Fitting a nanobody to a bacterial MPN domain

The surface covered by this nanobody was a patchwork of loops, strands and short stretches of helix on a bacterial MPN domain-containing protein. Every gain, loss or tie in binding was a computational judgment, and the structures too were modelled rather than measured.

The target: MELTSIIEVIRIKQEIREEMVALEHATLRSPACARSIAAPFIADDDREVFLVIMLNTKNRVIGVHRAHVGSVNSSIVHPREVFKCAILNNASCLVVCHQHPSGDPTPSREDIEVTERLHEAGQLVGIPVLDHLILGADESYVSMKQRGYMG

The starting nanobody: EVQLLESGGGEVQPGGSLRLSCAASGFTISDYYMSWYRQAPGKQREWVSVIDSGGITTYAESVKGRFTISRDNAKNTLYLQMSSLRAEDTAVYYCVREDVYYAAGQFINIRYWGQGTLVTVKP

A model of the two together, with the target as the first chain:
Amino acid sequence: MELTSIIEVIRIKQEIREEMVALEHATLRSPACARSIAAPFIADDDREVFLVIMLNTKNRVIGVHRAHVGSVNSSIVHPREVFKCAILNNASCLVVCHQHPSGDPTPSREDIEVTERLHEAGQLVGIPVLDHLILGADESYVSMKQRGYMG
Amino acid sequence: EVQLLESGGGEVQPGGSLRLSCAASGFTISDYYMSWYRQAPGKQREWVSVIDSGGITTYAESVKGRFTISRDNAKNTLYLQMSSLRAEDTAVYYCVREDVYYAAGQFINIRYWGQGTLVTVKP
Repeated sequence: MELTSIIEVIRIKQEIREEMVALEHATLRSPACARSIAAPFIADDDREVFLVIMLNTKNRVIGVHRAHVGSVNSSIVHPREVFKCAILNNASCLVVCHQHPSGDPTPSREDIEVTERLHEAGQLVGIPVLDHLILGADESYVSMKQRGYMG
Repeated sequence: EVQLLESGGGEVQPGGSLRLSCAASGFTISDYYMSWYRQAPGKQREWVSVIDSGGITTYAESVKGRFTISRDNAKNTLYLQMSSLRAEDTAVYYCVREDVYYAAGQFINIRYWGQGTLVTVKP
């Protein structure tokens, strides 16, 4: 096996980090609920964190994934990174969110492009992205679905 | 009980201005997306403007630069300041509370509508 470059996928193993017991029964029903679920996973410094909240068919949270943590200045969240985790966890659908450290949830051009790309990828993969929330200061947010950026 | 009470409609000359008000009761307007919609005679309802829970405003292209949505949280009142009015702005204007729900893998937008206030721009 170490003499070849062939990869055989024999087993996929998930490692569970057990600090999220309260989330195990959470049902995501609203943007306010999504903010509460997201809060422990988002750094409050100058970094943007792009978060994927994975849901089952009853909108229960089955996992939360930090798909991107990076400088303010460039990364486009790639569908490969978002949906890899969603597939491995057998997600039925997703809600994605990220914060603007400025506190202003107004979408940037890049936010719109990411939203459209993830929407299209989710439709193709069969794991719909229900919404993309941009989180601002206090309880402010923008729903990209409500704004019409997701079909 | 959610109640939305629009006022301030009336007749105006082209190029004129009006300020619409929507008194809300039964909820706190700053907790919700609040919108204005309008319906011209014989046409479908169309979205005009929204102010989100954080105070960020967005406008339909047809009214951008002429209309301003705002709110007074102390009075629990939503406003639409309309200027440079045109004949095509003649419509019944509705104050709307928009609720976002996620249920059974779906995005659901539930709208609570006021009764509307008529704006007529005379030729």

Numbering is sequential along each chain, with no antibody scheme, and all mutations were in the binder. At the outset, its CDR3 laid Y102 against target residues 28 to 31, L130 and D131, while V100 and F107 met the target's helical Q146. Binder Y33 rested on target Y141 and Q146, and binder D52 formed a salt bridge with target R147.

1. As a variant of the starting design, S53D was a weaker predicted binder. This CDR2 serine had grazed target S140 and Y141, whereas aspartate found no lasting partner. The nanobody shifted and lost hydrogen bonds to target S143 and N59, which may account for the decline.

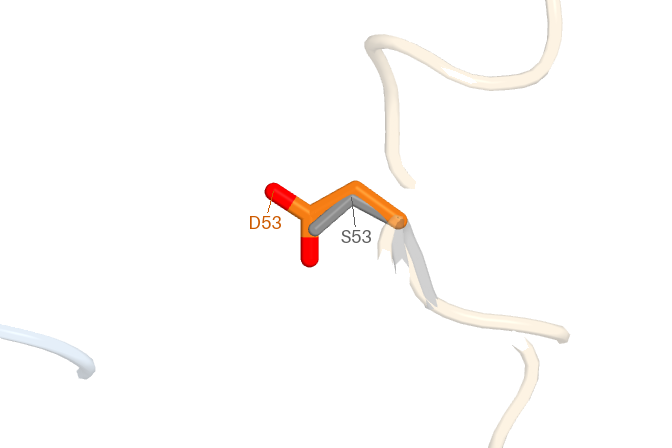
S53D, with the old side chain gray and the new one orange; target residues, blue in other close-ups, are too distant to appear. In every panel, a dashed line is a polar contact in that particular model; the text goes by what most predictions agree on, which may be fewer bonds.

2. My reading of the prediction was that E98Y weakened binding. The CDR3 glutamate had only brushed target Q146, and with tyrosine there the nanobody could not be placed reliably. The ring may have been too bulky, but there were no dependable contacts to check.

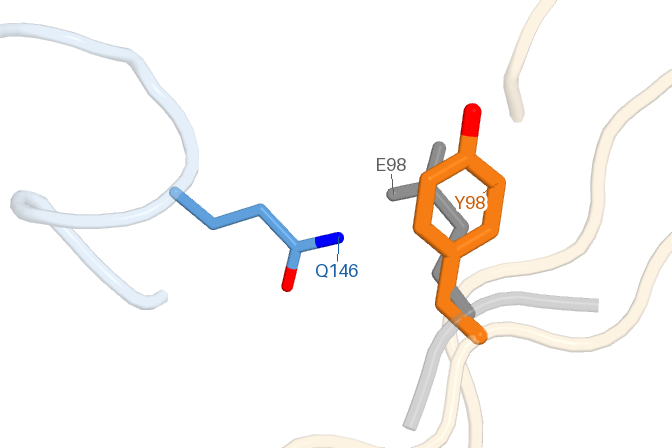
E98Y beside target Q146.

3. E98F/V100L made predicted binding much weaker. Position 98 again received a ring, while the valine resting on target P31 and Q146 grew larger. No trustworthy arrangement emerged, so crowding was only a suspicion, and the blame could not be divided.

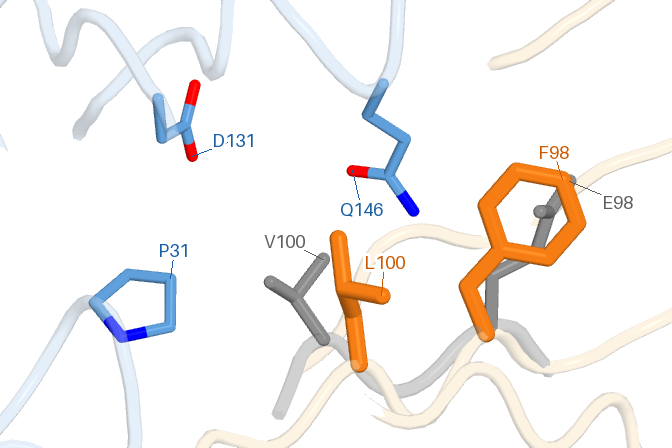
E98F/V100L with target P31, D131 and Q146.

4. The takeaway for A104L was that computed binding held steady. Both residues hydrogen-bonded to target N59 through the CDR3 backbone, a contact that needs no particular side chain. Alanine stayed.

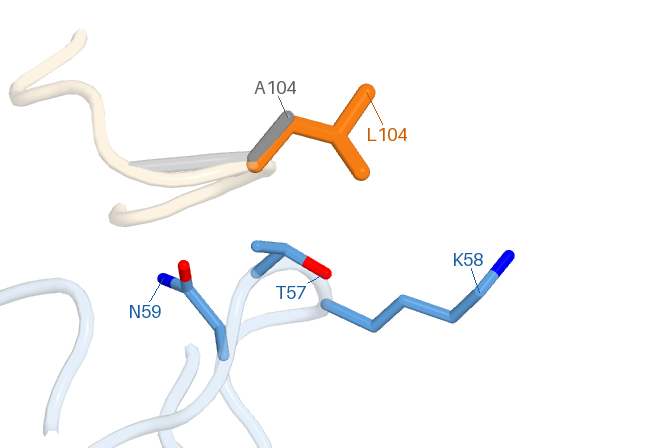
A104L with target T57, K58 and N59.

5. The model said I56F/Y101L left the interface about as strong as before. In CDR2, phenylalanine leaned on target R147, and in CDR3, leucine leaned on target R29, where the old residues had made only glancing contact. Closer packing brought no net benefit, and the starting design remained the running best.

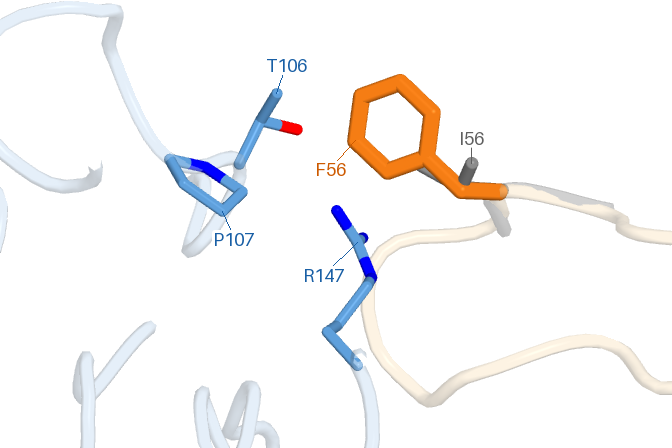
I56F with target T106, P107 and R147.

6. As a variant of the running best, G54K was a stronger predicted binder. The CDR2 glycine had scarcely reached target S140, but the long lysine hydrogen-bonded to target S36. The nanobody moved: its Y33 exchanged contacts with target S143 and Q146 for hydrogen bonds to target Y141 and the A32 backbone, and framework W47 settled against target R147, which lost its bridge to binder D52. The gain may have owed as much to this repositioning as to the lysine's own bond. K54 was kept.

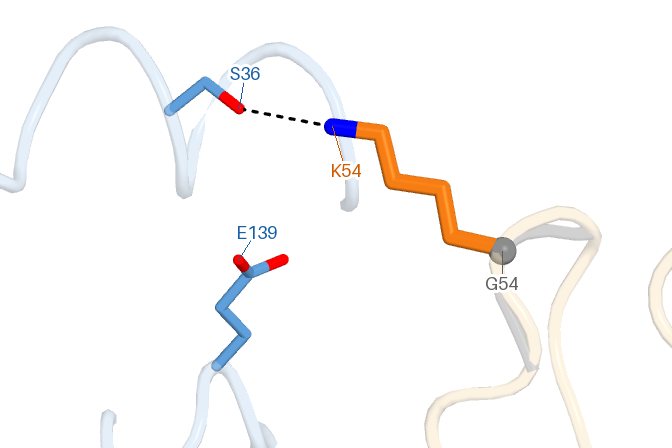
G54K with target S36 and E139.

7. My expectation from the model was that D52W weakened binding. By now this CDR2 aspartate was hydrogen-bonded to target Y141. Tryptophan lay against target S140 and Y141 instead, and binder Y33 lost both its new bonds. Bulk apparently made a poor substitute for that polar network.

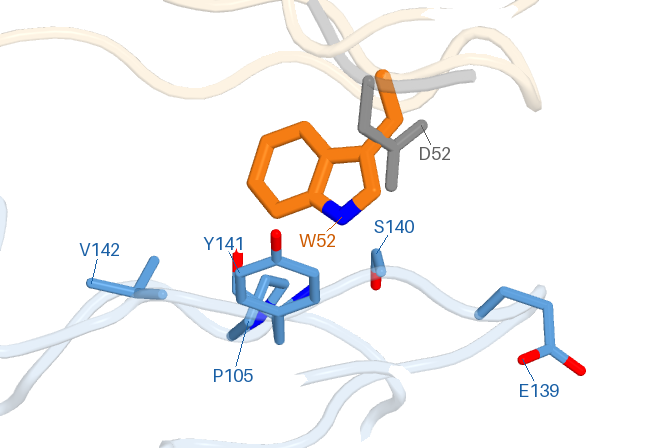
D52W with target P105 and E139 through V142.

8. I56W/G105F made modelled binding far weaker. Isoleucine had covered target E139 through Y141, whereas tryptophan met target P105 and S140. In CDR3, phenylalanine kept glycine's backbone bond to target N59 and added packing on target T57, S92 and C93. However, binder D52 and T58 let go of target Y141, and binder Y33 of target A32. Those losses may have outweighed the gains, though neither mutation was tested alone.

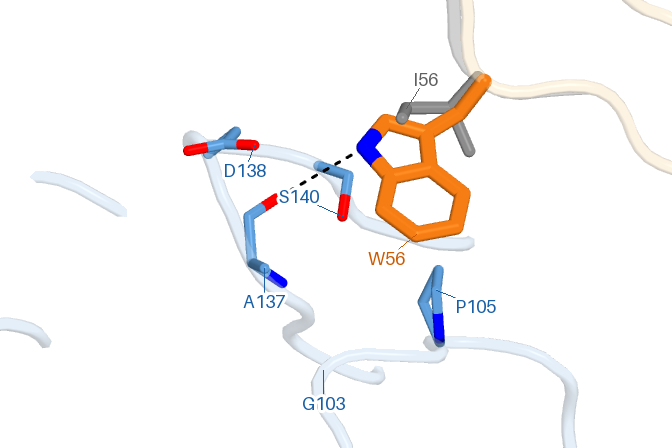
I56W with target G103, P105, A137, D138 and S140.

9. The takeaway for Y101E was that predicted binding deteriorated sharply. Tyrosine had skimmed target R29 and S30, and glutamate skimmed that arginine without forming a salt bridge. These local contacts explained little. The likelier cause was a shift of the nanobody that broke its hydrogen bonds to target A32 and Y141.

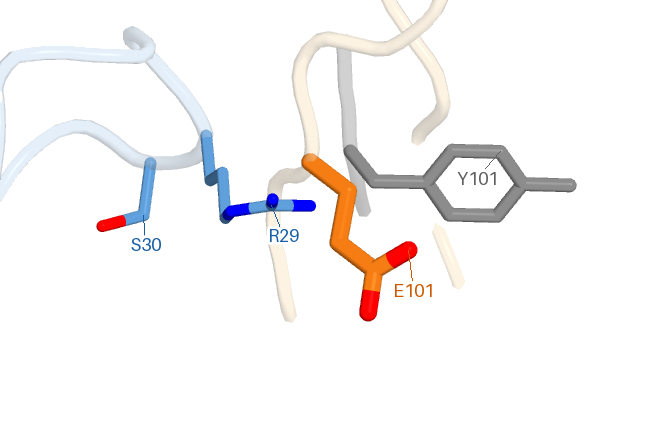
Y101E with target R29 and S30.

10. The model said Y33E strengthened the interface. This CDR1 position gave up its bonds to target A32 and Y141 for a hydrogen bond to target Q146 and a salt bridge with target R147. Framework Y37 also bonded to that arginine, and binder K54 paired with target E139. Complementary charges seemed to repay the lost contacts, and E33 joined the running best.

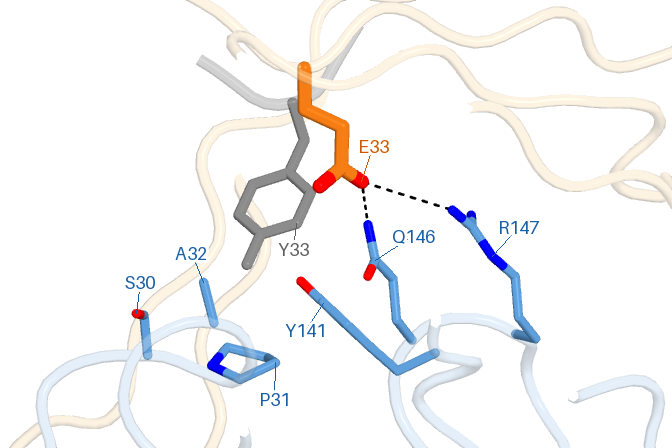
Y33E with target residues including A32, Y141, Q146 and R147.

11. As a variant of the running best, A104G was predicted to be about equally effective. Alanine had lightly touched target T57 and N59, and glycine touched only the latter. The methyl group seemed dispensable, but the mutation was not adopted here.

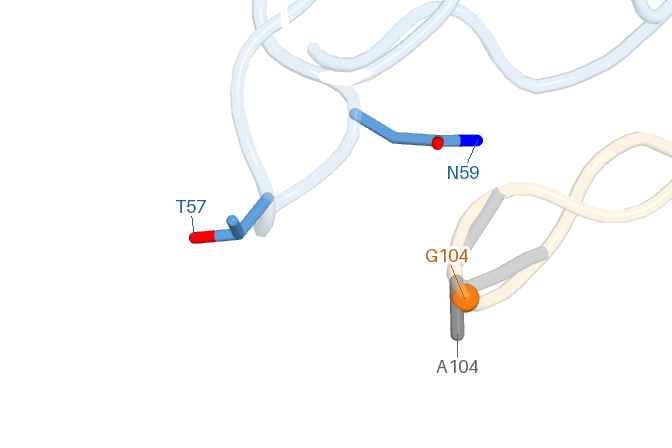
A104G with target T57 and N59.

12. My reading of the computed result was that A104G/G105L strengthened binding. The backbone bond to target N59 passed from binder position 105 to 104, and leucine settled on the target's strand residues S92 and C93, although binder Y102 lost its own bond to target N59. Since A104G alone had been neutral, the leucine's nonpolar packing probably mattered, perhaps helped by a flexible glycine next door. Both were carried forward.

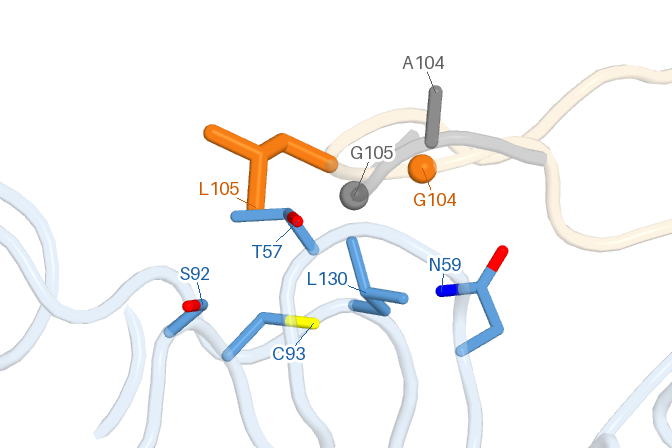
A104G/G105L with target T57, N59, S92, C93 and L130.

13. Y101F/A103D made no real difference to predicted binding. Before and after, binder position 101 only skirted target R29 and S30, and position 103 target N59. Dropping a hydroxyl and adding a charge apparently mattered little at this fringe, and neither was kept.

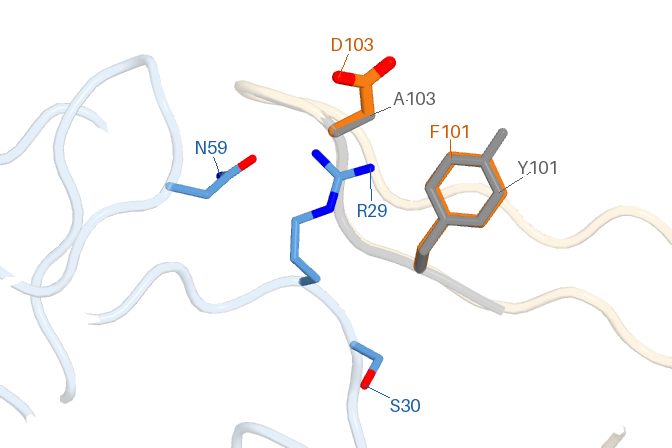
Y101F/A103D with target R29, S30 and N59.

14. The takeaway for V100N was that modelled binding deteriorated. Asparagine sat against target P31 and Q146 just as valine had, so no missing contact explained it. Plausibly, a polar amide shed water beside the proline without earning a hydrogen bond in return.

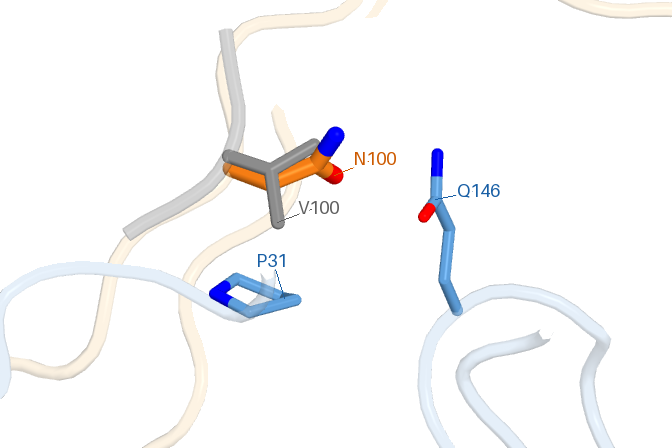
V100N with target P31 and Q146.

15. The model said V50P/N109D strengthened the interface. In CDR2, proline pressed against target R147, which valine had hardly reached. In CDR3, position 109 stayed marginal to target Q146, but binder R111 no longer sat close to the like-charged target R147, perhaps because the new acid drew it away. Hydrogen bonds also appeared from binder W47 to target Y149 and from the binder's Y59 backbone to target T106. The credit could not be split, and both mutations were kept.

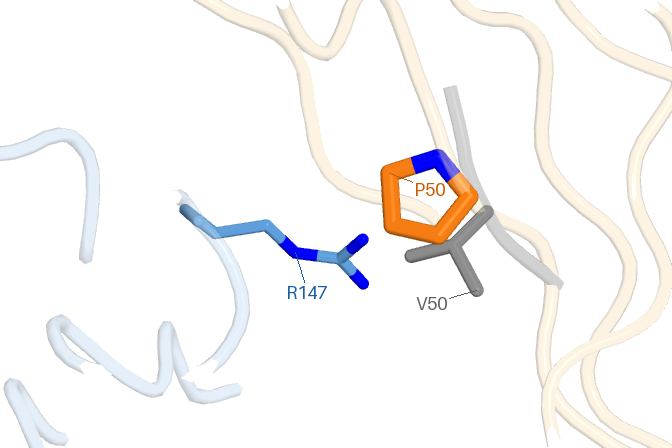
V50P beside target R147.

16. As a variant of the running best, T58Y was a weaker predicted binder. The CDR2 threonine had made only faint contacts, while tyrosine lay against target Y141, V142 and R147 and hydrogen-bonded to the arginine. But the recently gained bonds to target Y149 and T106 vanished, suggesting that the ring fitted at its neighbours' expense.

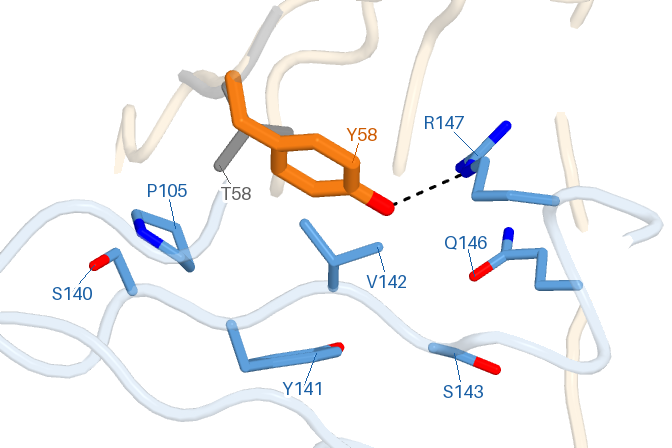
T58Y with target residues including Y141, V142 and R147.

17. My expectation from the model was that R111Q left binding essentially unchanged. The CDR3 arginine had bonded to the backbone of target Q146, and glutamine held no consistent contact. That bond seemed to be worth little overall, though arginine stayed.

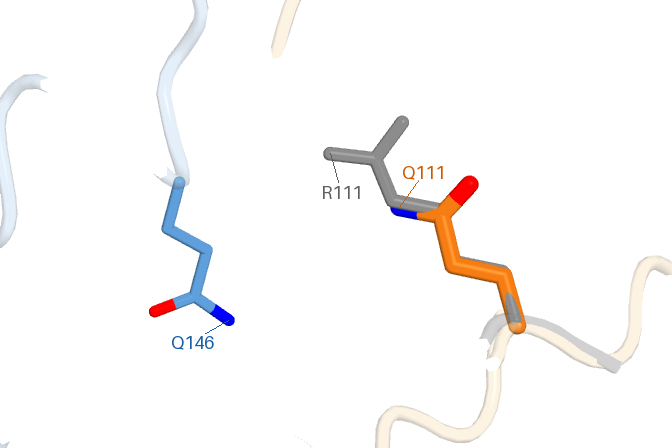
R111Q beside target Q146.

18. P50T/F107Y made predicted binding much weaker. Threonine kept the packing on target R147 and added a hydrogen bond to it, while tyrosine retained target K145 and Q146 but lost target D131. Binder Y37 switched partners, and the bonds to target Y149 and T106 disappeared. Either new hydroxyl might have unsettled the fit, and the pair was dropped.

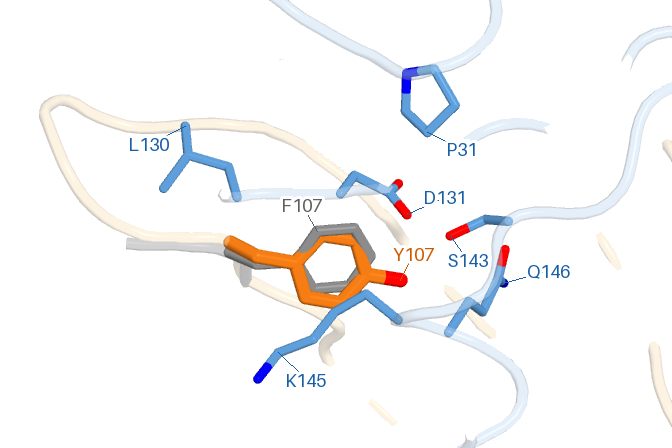
F107Y with target residues including D131, K145 and Q146.

The overall best was variant 15, carrying Y33E/V50P/G54K/A104G/G105L/N109D. It was predicted to bind far better than the start, with a confidently modelled interface.

Its sequence: EVQLLESGGGEVQPGGSLRLSCAASGFTISDYEMSWYRQAPGKQREWVSPIDSKGITTYAESVKGRFTISRDNAKNTLYLQMSSLRAEDTAVYYCVREDVYYAGLQFIDIRYWGQGTLVTVKP

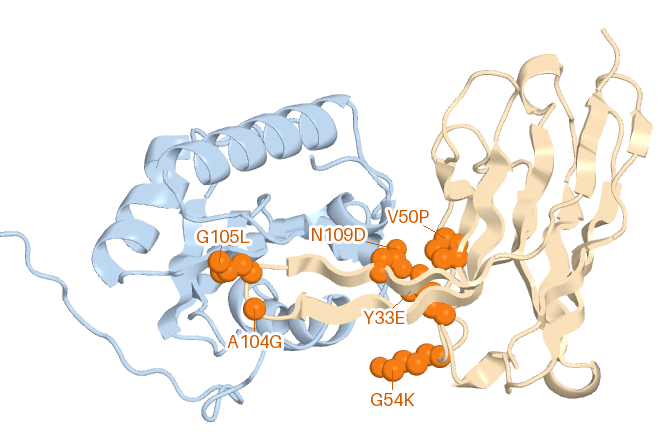
The final complex, with the target pale blue, the binder pale orange and side chains that differ from the start as orange spheres.

So what did this target want? The predictions favored acidic partners for its Q146 and R147, supplied in the final complex by binder E33 and E98, with binder Y37, W47 and P50 also surrounding the arginine. They favored lysine at binder position 54, which ended opposite target E139, while framework K64 paired with target D104. In CDR3, the favored design kept aromatic Y102 and F107 against the target, a compact nonpolar V100 on target P31, and a glycine and leucine at 104 and 105 to meet target N59, S92 and C93.

The predictions disfavored aromatic rings at binder positions 52, 58 and 98, acids at 53 and 101, and an amide at 100, as well as the pairs I56W/G105F and P50T/F107Y. Added contact at one position was generally a poor trade when it cost the polar bonds around it.